# Reshaping a minibinder against a Streptomyces NlpC/P60 protein

The surface covered by this binder ran along a helix near the start of the target chain, over the loops at either end of it, and onto strands and turns from much later in the sequence. Nonpolar side chains made up much of it, with charged residues and exposed backbone among them. The target was an NlpC/P60 family protein from Streptomyces, possibly a single domain of it, and the binder was a largely helical, 65-residue minibinder.

Target sequence: MIRGWAGSTAPDVLAHAAMFLAGAPAVTSGAGPAEGKQVLGEAGYGYLDPRGDRYEGADFHEYMNLGWTFPDGTWTGPSAKQAGNLDCSGYTRMVYGYHMGVPTAAGEDTSGTRLPRRSRDMADHAPGVRVDRTDGTAPPAATQLQPGDLLLFNADSGDDGVSATVDHVGIYLGEDAAGGRRFLSSRKTVDGPTMSDLGGASLLDGTGTYARTLHTVHRI

Starting binder: MRFRRRFGLMSFTQLLREAKIKDVVEIIEEALKIARELGSKGNPEEYIEELHRQLIEELFKELSK

Structure prediction before any mutation:
Amino acid sequence: MIRGWAGSTAPDVLAHAAMFLAGAPAVTSGAGPAEGKQVLGEAGYGYLDPRGDRYEGADFHEYMNLGWTFPDGTWTGPSAKQAGNLDCSGYTRMVYGYHMGVPTAAGEDTSGTRLPRRSRDMADHAPGVRVDRTDGTAPPAATQLQPGDLLLFNADSGDDGVSATVDHVGIYLGEDAAGGRRFLSSRKTVDGPTMSDLGGASLLDGTGTYARTLHTVHRI
Amino acid sequence: MRFRRRFGLMSFTQLLREAKIKDVVEIIEEALKIARELGSKGNPEEYIEELHRQLIEELFKELSK
Repeated sequence: MIRGWAGSTAPDVLAHAAMFLAGAPAVTSGAGPAEGKQVLGEAGYGYLDPRGDRYEGADFHEYMNLGWTFPDGTWTGPSAKQAGNLDCSGYTRMVYGYHMGVPTAAGEDTSGTRLPRRSRDMADHAPGVRVDRTDGTAPPAATQLQPGDLLLFNADSGDDGVSATVDHVGIYLGEDAAGGRRFLSSRKTVDGPTMSDLGGASLLDGTGTYARTLHTVHRI
Repeated sequence: MRFRRRFGLMSFTQLLREAKIKDVVEIIEEALKIARELGSKGNPEEYIEELHRQLIEELFKELSK
């Protein structure tokens, strides 16, 4: 059922999430703690290490090159080398945390009231409700997905039913023209947020890495 | 085209949840095209408000076909 209004300007998960994809224009905040900092626009994943891989660690405040005081009073300074970057959980925290206002924790948090820093902790403790989860024998069918749901993956280890080995998080987008279930996530190979198939299909269907390793569907 | 109040309005994501879109990739690609045309205004709330308004218009055009 659609409520009878159009032109909503309410904070919007997917409108914000899209504005970090390749080609998204940079937008600088005019106010608040991020005044003068880029708060939207194409993001990378992380700067290169000497072997040509990318460092993880870019949280939402790193993207903005900004120090941040978290709700528990913890202050974390930025690394300038990560300016403009968001790792997979940093992307989620930039969208749901900074832009949508879901409280974020500086690190681990088991309370269920704040977004934890890492995807493995989000699998058990992100705010909201669990929609679906593997039993260790197969990935969830994810038949009740809604745009904006968090998708937690065990991409490196395969789906083993163990939350501690969850290593990736994405945001469910919806169905493509072929009926494939598509998502956004920030990934090393593409260097940033993407819905493309480069470096692994951004699909929950078929035999791709993410389809085979989906661990938890979570709804904030 | 600014609506009077923010609360009580259904957002772009809420409309996507309610109105089965046949190609979400195309909608996101259109969002990026619209965003590039709008350019940077230095105030993300005003930018997002206009982007969001135009996305809602695009969504309703698609649903009206």

All structures and binding effects here came from computation, and none was measured. A script chose the substitutions, and each mutant was compared with the working design, the best one up to that point.

## 1. p.Thr13Leu

Basically, p.Thr13Leu pushed predicted binding sharply downward. In the binder's second helix, Thr13 had hydrogen-bonded to target Asp12 and the backbone of Leu14, while resting against Leu14 and Pro147. The mutant could not be placed reliably on the target. Leucine is larger and has no hydroxyl, so lost hydrogen bonds and crowding were both plausible causes.

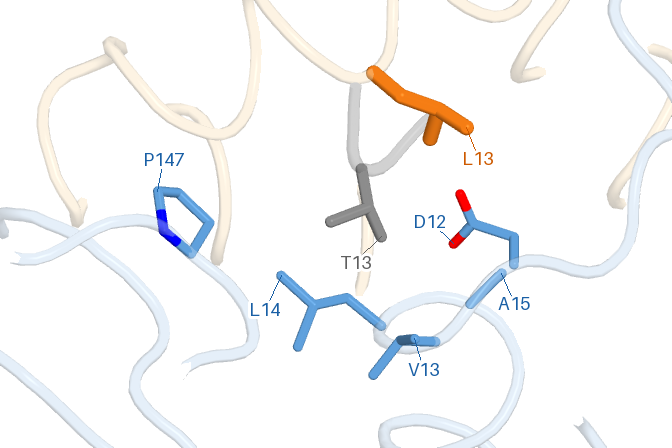
Binder p.Thr13Leu laid onto the earlier pose near target Asp12, Leu14 and Pro147, with the old side chain gray, the new one orange and target residues blue. The close-ups each come from a single predicted structure, whose polar contacts are dashed; the text counts only contacts that most of the models share.

## 2. p.Val24Gln

The predicted outcome of p.Val24Gln for engagement of the target was a large loss. Val24, in the binder's third helix, had nestled against target Leu173, Gly174 and Glu175, with a backbone-to-backbone hydrogen bond to Glu175. No trustworthy pose emerged with glutamine, whose longer, polar side chain probably suited this close fit poorly.

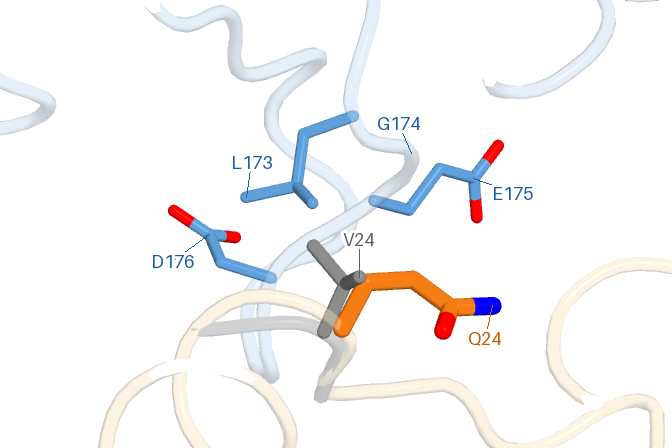
Binder p.Val24Gln beside target Leu173, Gly174, Glu175 and Asp176.

## 3. p.Leu9Gly

For the p.Leu9Gly variant, the computed strength of binding persisted at about the same level. Leu9, in a binder loop, had leaned on target Trp5, whereas glycine made no lasting contact. The pose shifted, and binder Ser11 and Glu29 stopped packing against target Asp12 and Met195, respectively. These contacts seemed dispensable, but the substitution offered no gain and was not kept.

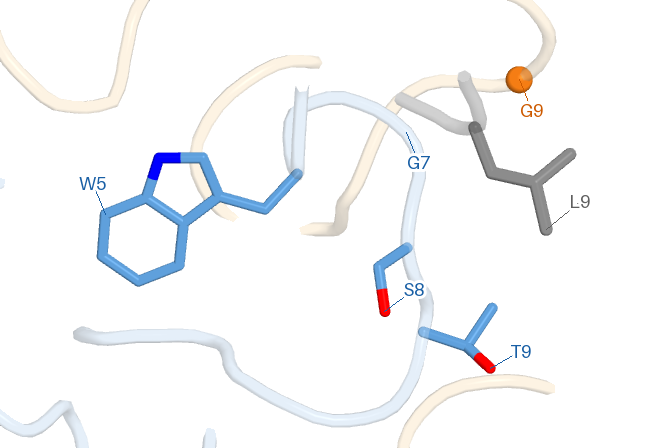
Binder p.Leu9Gly near target Trp5, Gly7, Ser8 and Thr9.

## 4. p.Ala35Ile

The p.Ala35Ile variant, modelled in complex with the target, was seemingly a stronger binder. Ala35, in the binder's third helix, had only grazed target Pro25, and isoleucine reached far enough to pack against it. A proline ring offers a nonpolar face, so the extra carbons probably filled spare room and shielded that face from water. This mutant became the working design.

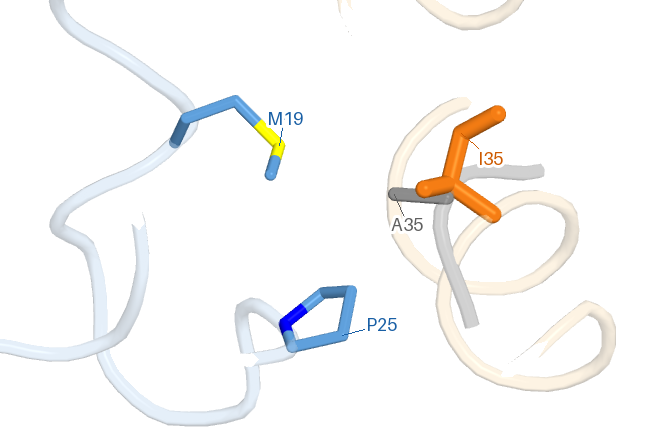
Binder p.Ala35Ile with target Met19 and Pro25.

## 5. p.Val24Arg

Judged against the working design, the p.Val24Arg variant's predicted hold on the target was far looser. Its placement was too uncertain to show a replacement for valine's contacts with target Leu173, Gly174 and Glu175. Nearby Glu175 and Asp176 might have looked like partners for a positive charge, but arginine, like glutamine, was probably too long and polar for the site.

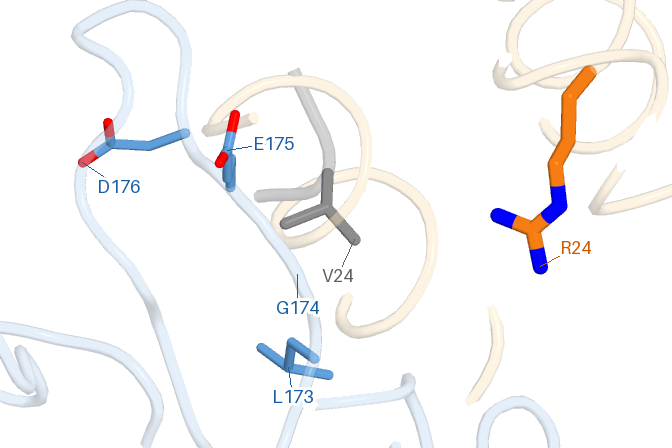
Binder p.Val24Arg laid onto the earlier pose beside target Leu173 through Asp176.

## 6. p.Leu16Gln

Carrying p.Leu16Gln, the binder was severely impaired in predicted binding relative to the working design. Leu16, in the second helix, had packed against target Pro147, while glutamine merely brushed Pro147, Leu173 and Gly174.

The pose moved too. Binder Thr13 lost its packing on target Leu14, binder Arg17 its hydrogen bond to the Pro147 backbone, and binder His52 its contact with target Asp12. A polar amide on this greasy patch appeared to unsettle the wider interface.

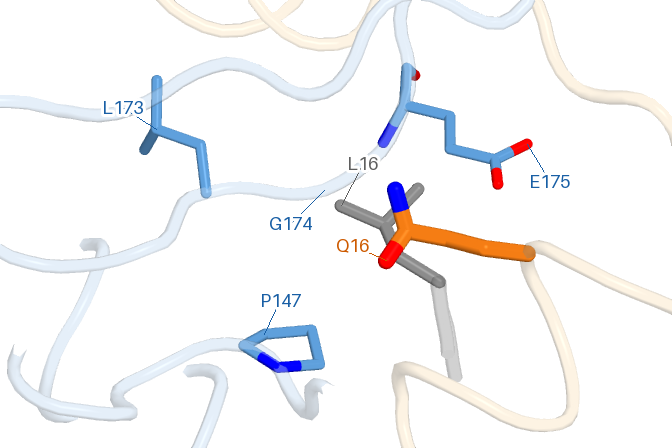
Binder p.Leu16Gln near target Pro147, Leu173 and Gly174, with the old binder laid onto the new pose.

## 7. p.Ser11Tyr

Basically, p.Ser11Tyr pushed computed binding downward. Ser11, in the loop leading into the binder's second helix, had both touched and hydrogen-bonded to target Asp12. Tyrosine lay against target Ile2 and Trp5 instead. The new packing apparently did not repay the loss of a short hydroxyl side chain well placed for the aspartate.

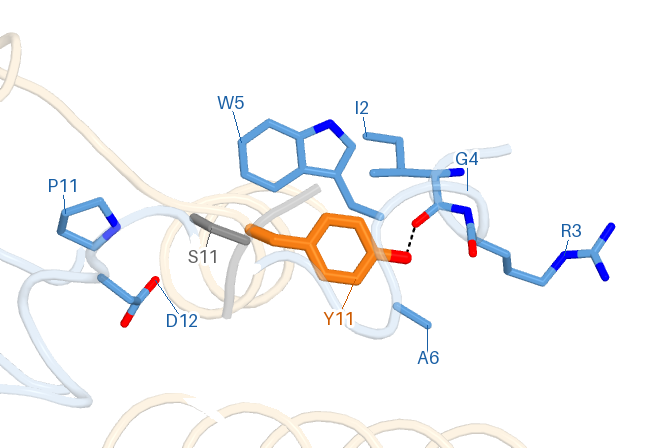
Binder p.Ser11Tyr among target residues including Ile2, Trp5 and Asp12.

## 8. p.Leu16Ile

The outcome of p.Leu16Ile for modelled engagement of the target was a loss. Isoleucine packed against target Pro147 as leucine had, so the contacts alone did not explain the result. It branches closer to the backbone and is less favorable in a helix, either of which could have mattered. Still, it cost less than glutamine, consistent with a preference for nonpolar character here.

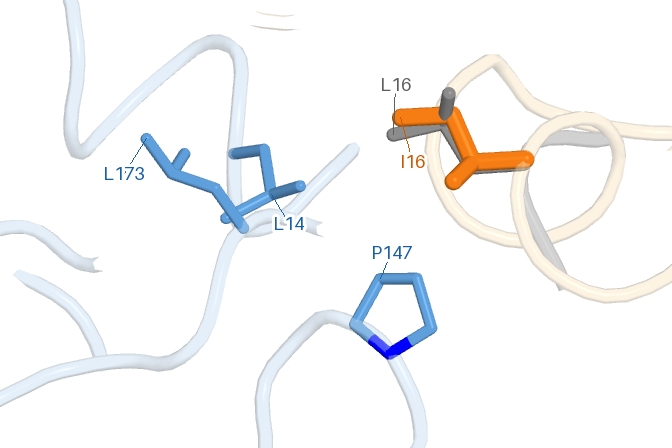
Binder p.Leu16Ile with target Leu14, Pro147 and Leu173.

## 9. p.Asp23Gly

For the p.Asp23Gly variant, the predicted strength of binding grew. Asp23, in the loop before the binder's third helix, had touched target Ala177 and formed a backbone-to-backbone hydrogen bond with Glu175. Glycine gave up the Ala177 contact, kept the bond, and added a similar one with target Asp176. Elsewhere, binder Lys22 gained packing on target Gly179, binder Val25 on target Asp176, and binder Tyr47 on target Met19.

Glycine's flexibility may have let the two backbones fit more closely, and removing a negative charge beside acidic target residues may also have helped. This mutant, which retained Ile35, became the working design.

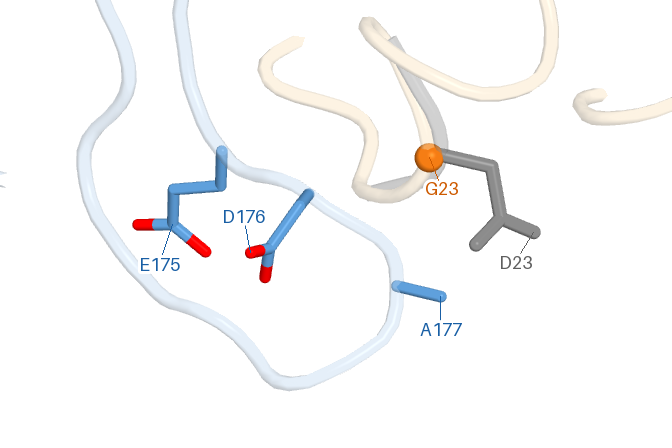
Binder p.Asp23Gly alongside target Glu175, Asp176 and Ala177.

## 10. p.Val24Ala

The p.Val24Ala variant, modelled with the target, was seemingly a much weaker binder. Alanine maintained no contact, losing valine's packing on target Leu173, Gly174 and Glu175 as well as the backbone hydrogen bond. The pose changed, and binder His52 came away from target Ala15. With a smaller residue faring badly alongside the longer ones, the site appeared to need valine's particular nonpolar bulk.

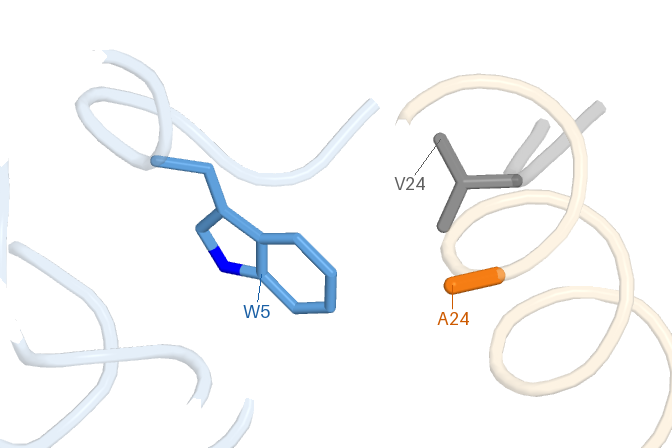
Binder p.Val24Ala near target Trp5, with the old binder laid onto the new pose.

## 11. p.Thr13Leu

Judged against the working design, now bearing Ile35 and Gly23, the p.Thr13Leu variant's predicted hold was again far looser. Binder Thr13 had retained its hydrogen bonds to target Asp12 and Leu14 and was packed against Val13, Leu14 and Pro147. Leucine once more left the pose uncertain, so the gains elsewhere had apparently not made threonine expendable.

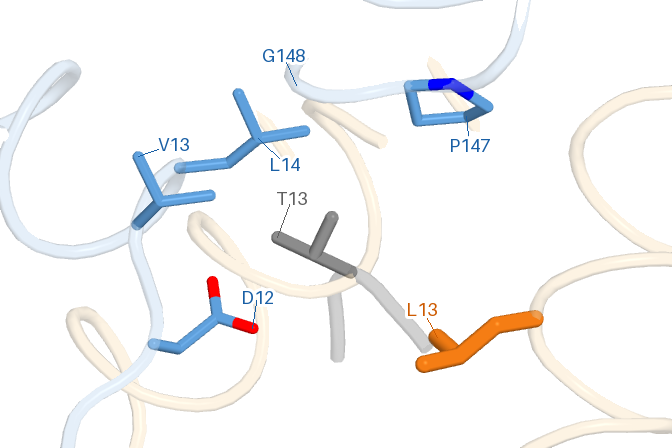
Binder p.Thr13Leu laid onto the earlier pose near target Asp12, Val13, Leu14 and Pro147.

## 12. p.Ile28Val

Carrying p.Ile28Val, the binder was greatly impaired in computed binding. Ile28, in the third helix, had sat against target Leu173 and Met195, which valine scarcely reached. The pose shifted, separating binder Tyr47 from target Met19 and binder His52 from target Ala15. Valine is only one carbon smaller, but that carbon seemed necessary to fill this hydrophobic patch.

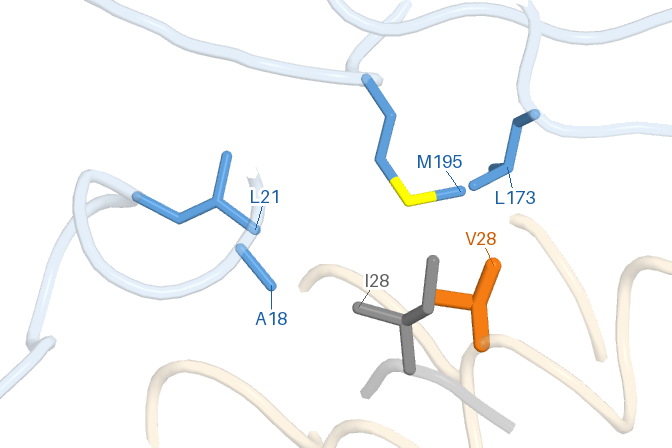
Binder p.Ile28Val with target Ala18, Leu21, Leu173 and Met195.

## 13. p.Phe60Tyr

Basically, p.Phe60Tyr pushed predicted binding steeply downward. Neither residue at this position in the binder's fourth helix kept up contact with the target, yet the pose moved. The contacts offered no explanation, although the added hydroxyl might have disturbed the binder's own packing.

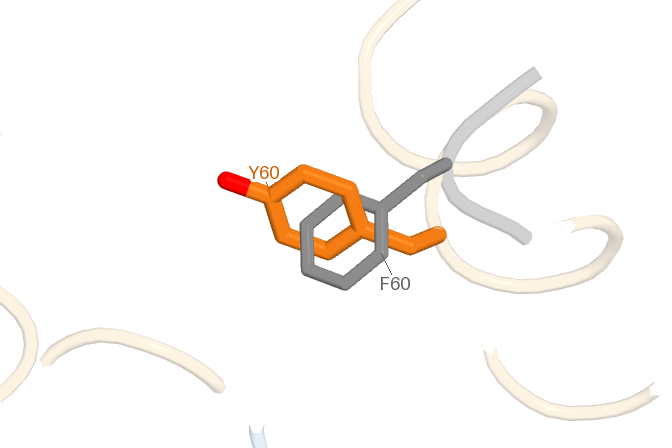
Binder p.Phe60Tyr, with the old binder laid onto the new pose and no target residue close enough to draw.

## 14. p.Val25Leu

The computed outcome of p.Val25Leu for engagement of the target was a heavy loss. Val25, in the binder's third helix, had fitted against target Asp176, Arg182 and Met195. The leucine mutant yielded no dependable pose. Both side chains are nonpolar, so leucine's extra length and different branching were the likelier problem.

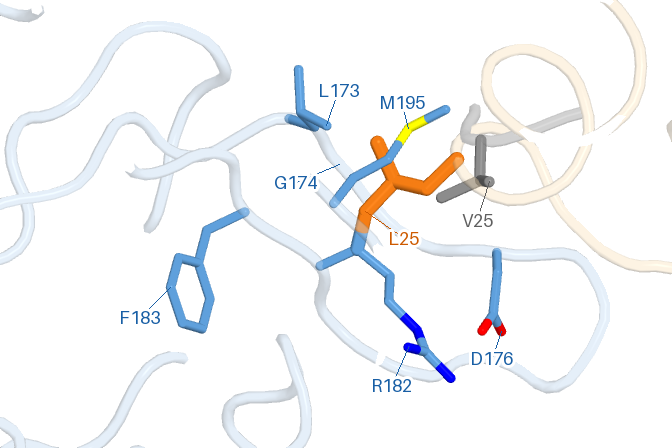
Binder p.Val25Leu among target residues including Asp176, Arg182 and Met195.

## 15. p.Thr13Ile

For the p.Thr13Ile variant, the predicted strength of binding shrank drastically, and its position on the target was uncertain. Isoleucine shares threonine's branching near the backbone, but has an ethyl group in place of the hydroxyl. Together with the leucine results, this suggested that binder position 13 needed a small side chain able to hydrogen-bond near target Asp12 and Leu14.

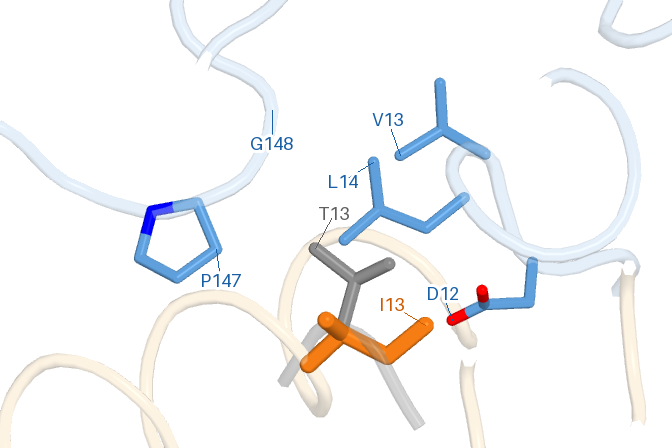
Binder p.Thr13Ile laid onto the earlier pose near target Asp12, Val13, Leu14 and Pro147.

## 16. p.Ile48Leu

The p.Ile48Leu variant was, in the modelled complex, seemingly a far weaker binder. Ile48, in the binder's fourth helix, had packed against target His16, Met19 and Leu40. With leucine, no arrangement could be trusted. Since the two residues are isomers, shape probably mattered more than size or greasiness.

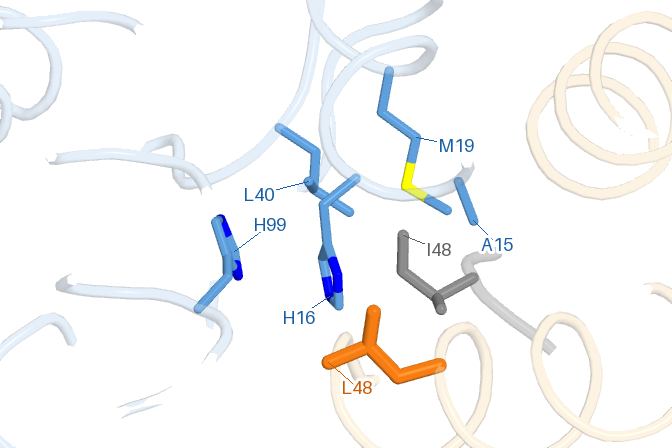
Binder p.Ile48Leu among target residues including His16, Met19 and Leu40.

## 17. p.Tyr47Lys

Judged against the working design, the p.Tyr47Lys variant's predicted hold on the target was much looser. Tyr47, also in the binder's fourth helix, had covered target Met19, Pro25 and Val27. The lysine mutant had no convincing pose. A slender, charged chain was presumably a poor replacement for a broad ring on that nonpolar surface.

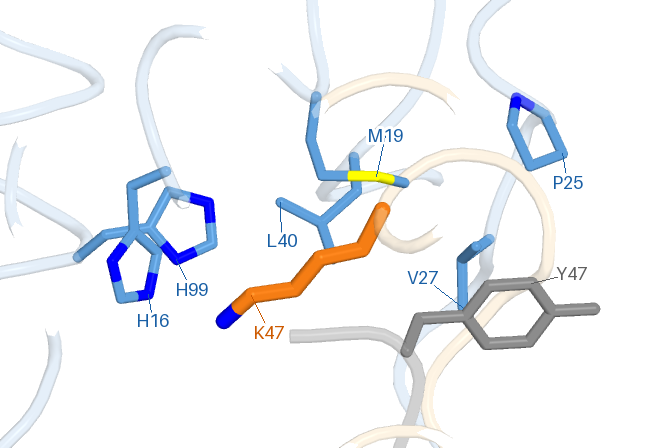
Binder p.Tyr47Lys laid onto the earlier pose near target Met19, Pro25 and Val27.

## What this target wants from a binder

The best design was mutant 9, p.Asp23Gly/p.Ala35Ile. Its predicted binding was far better than that of the start, and its interface was modelled with confidence.

Final binder: MRFRRRFGLMSFTQLLREAKIKGVVEIIEEALKIIRELGSKGNPEEYIEELHRQLIEELFKELSK

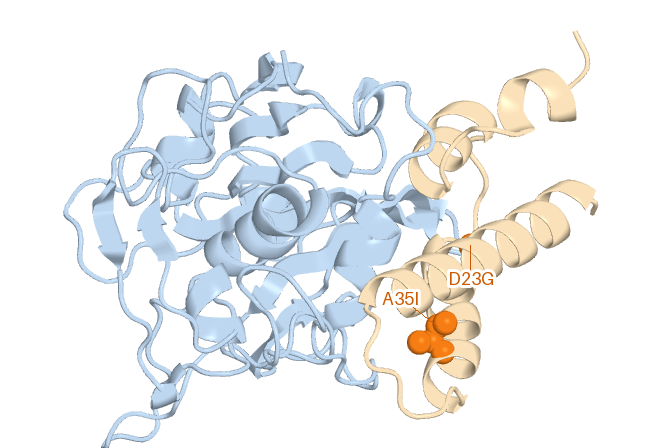
The whole final complex, with the target pale blue, the binder pale orange and the changed positions, Gly23 and Ile35, as orange spheres.

Around target Asp12, the predictions favored small hydroxyl side chains at binder Ser11 and Thr13, with Leu16 close by on target Pro147. Along target Glu175 and Asp176, they favored backbone pairing through binder Gly23 and Val24.

Elsewhere, they favored closely fitted nonpolar side chains: binder Val24, Val25 and Ile28 over the patch around target Leu173 and Met195, binder Ile35 on target Pro25, and binder Tyr47 and Ile48 around target Met19. Binder Leu9 appeared optional.

The predictions argued against bulky replacements at binder positions 11 and 13, polar or charged ones at 16, 24 and 47, and trimming at 24 and 28. Even conservative swaps at 16, 25 and 48 lowered predicted binding, as did tyrosine at 60, away from the interface. On this surface, the models favored the exact shape of a side chain as well as its chemical class.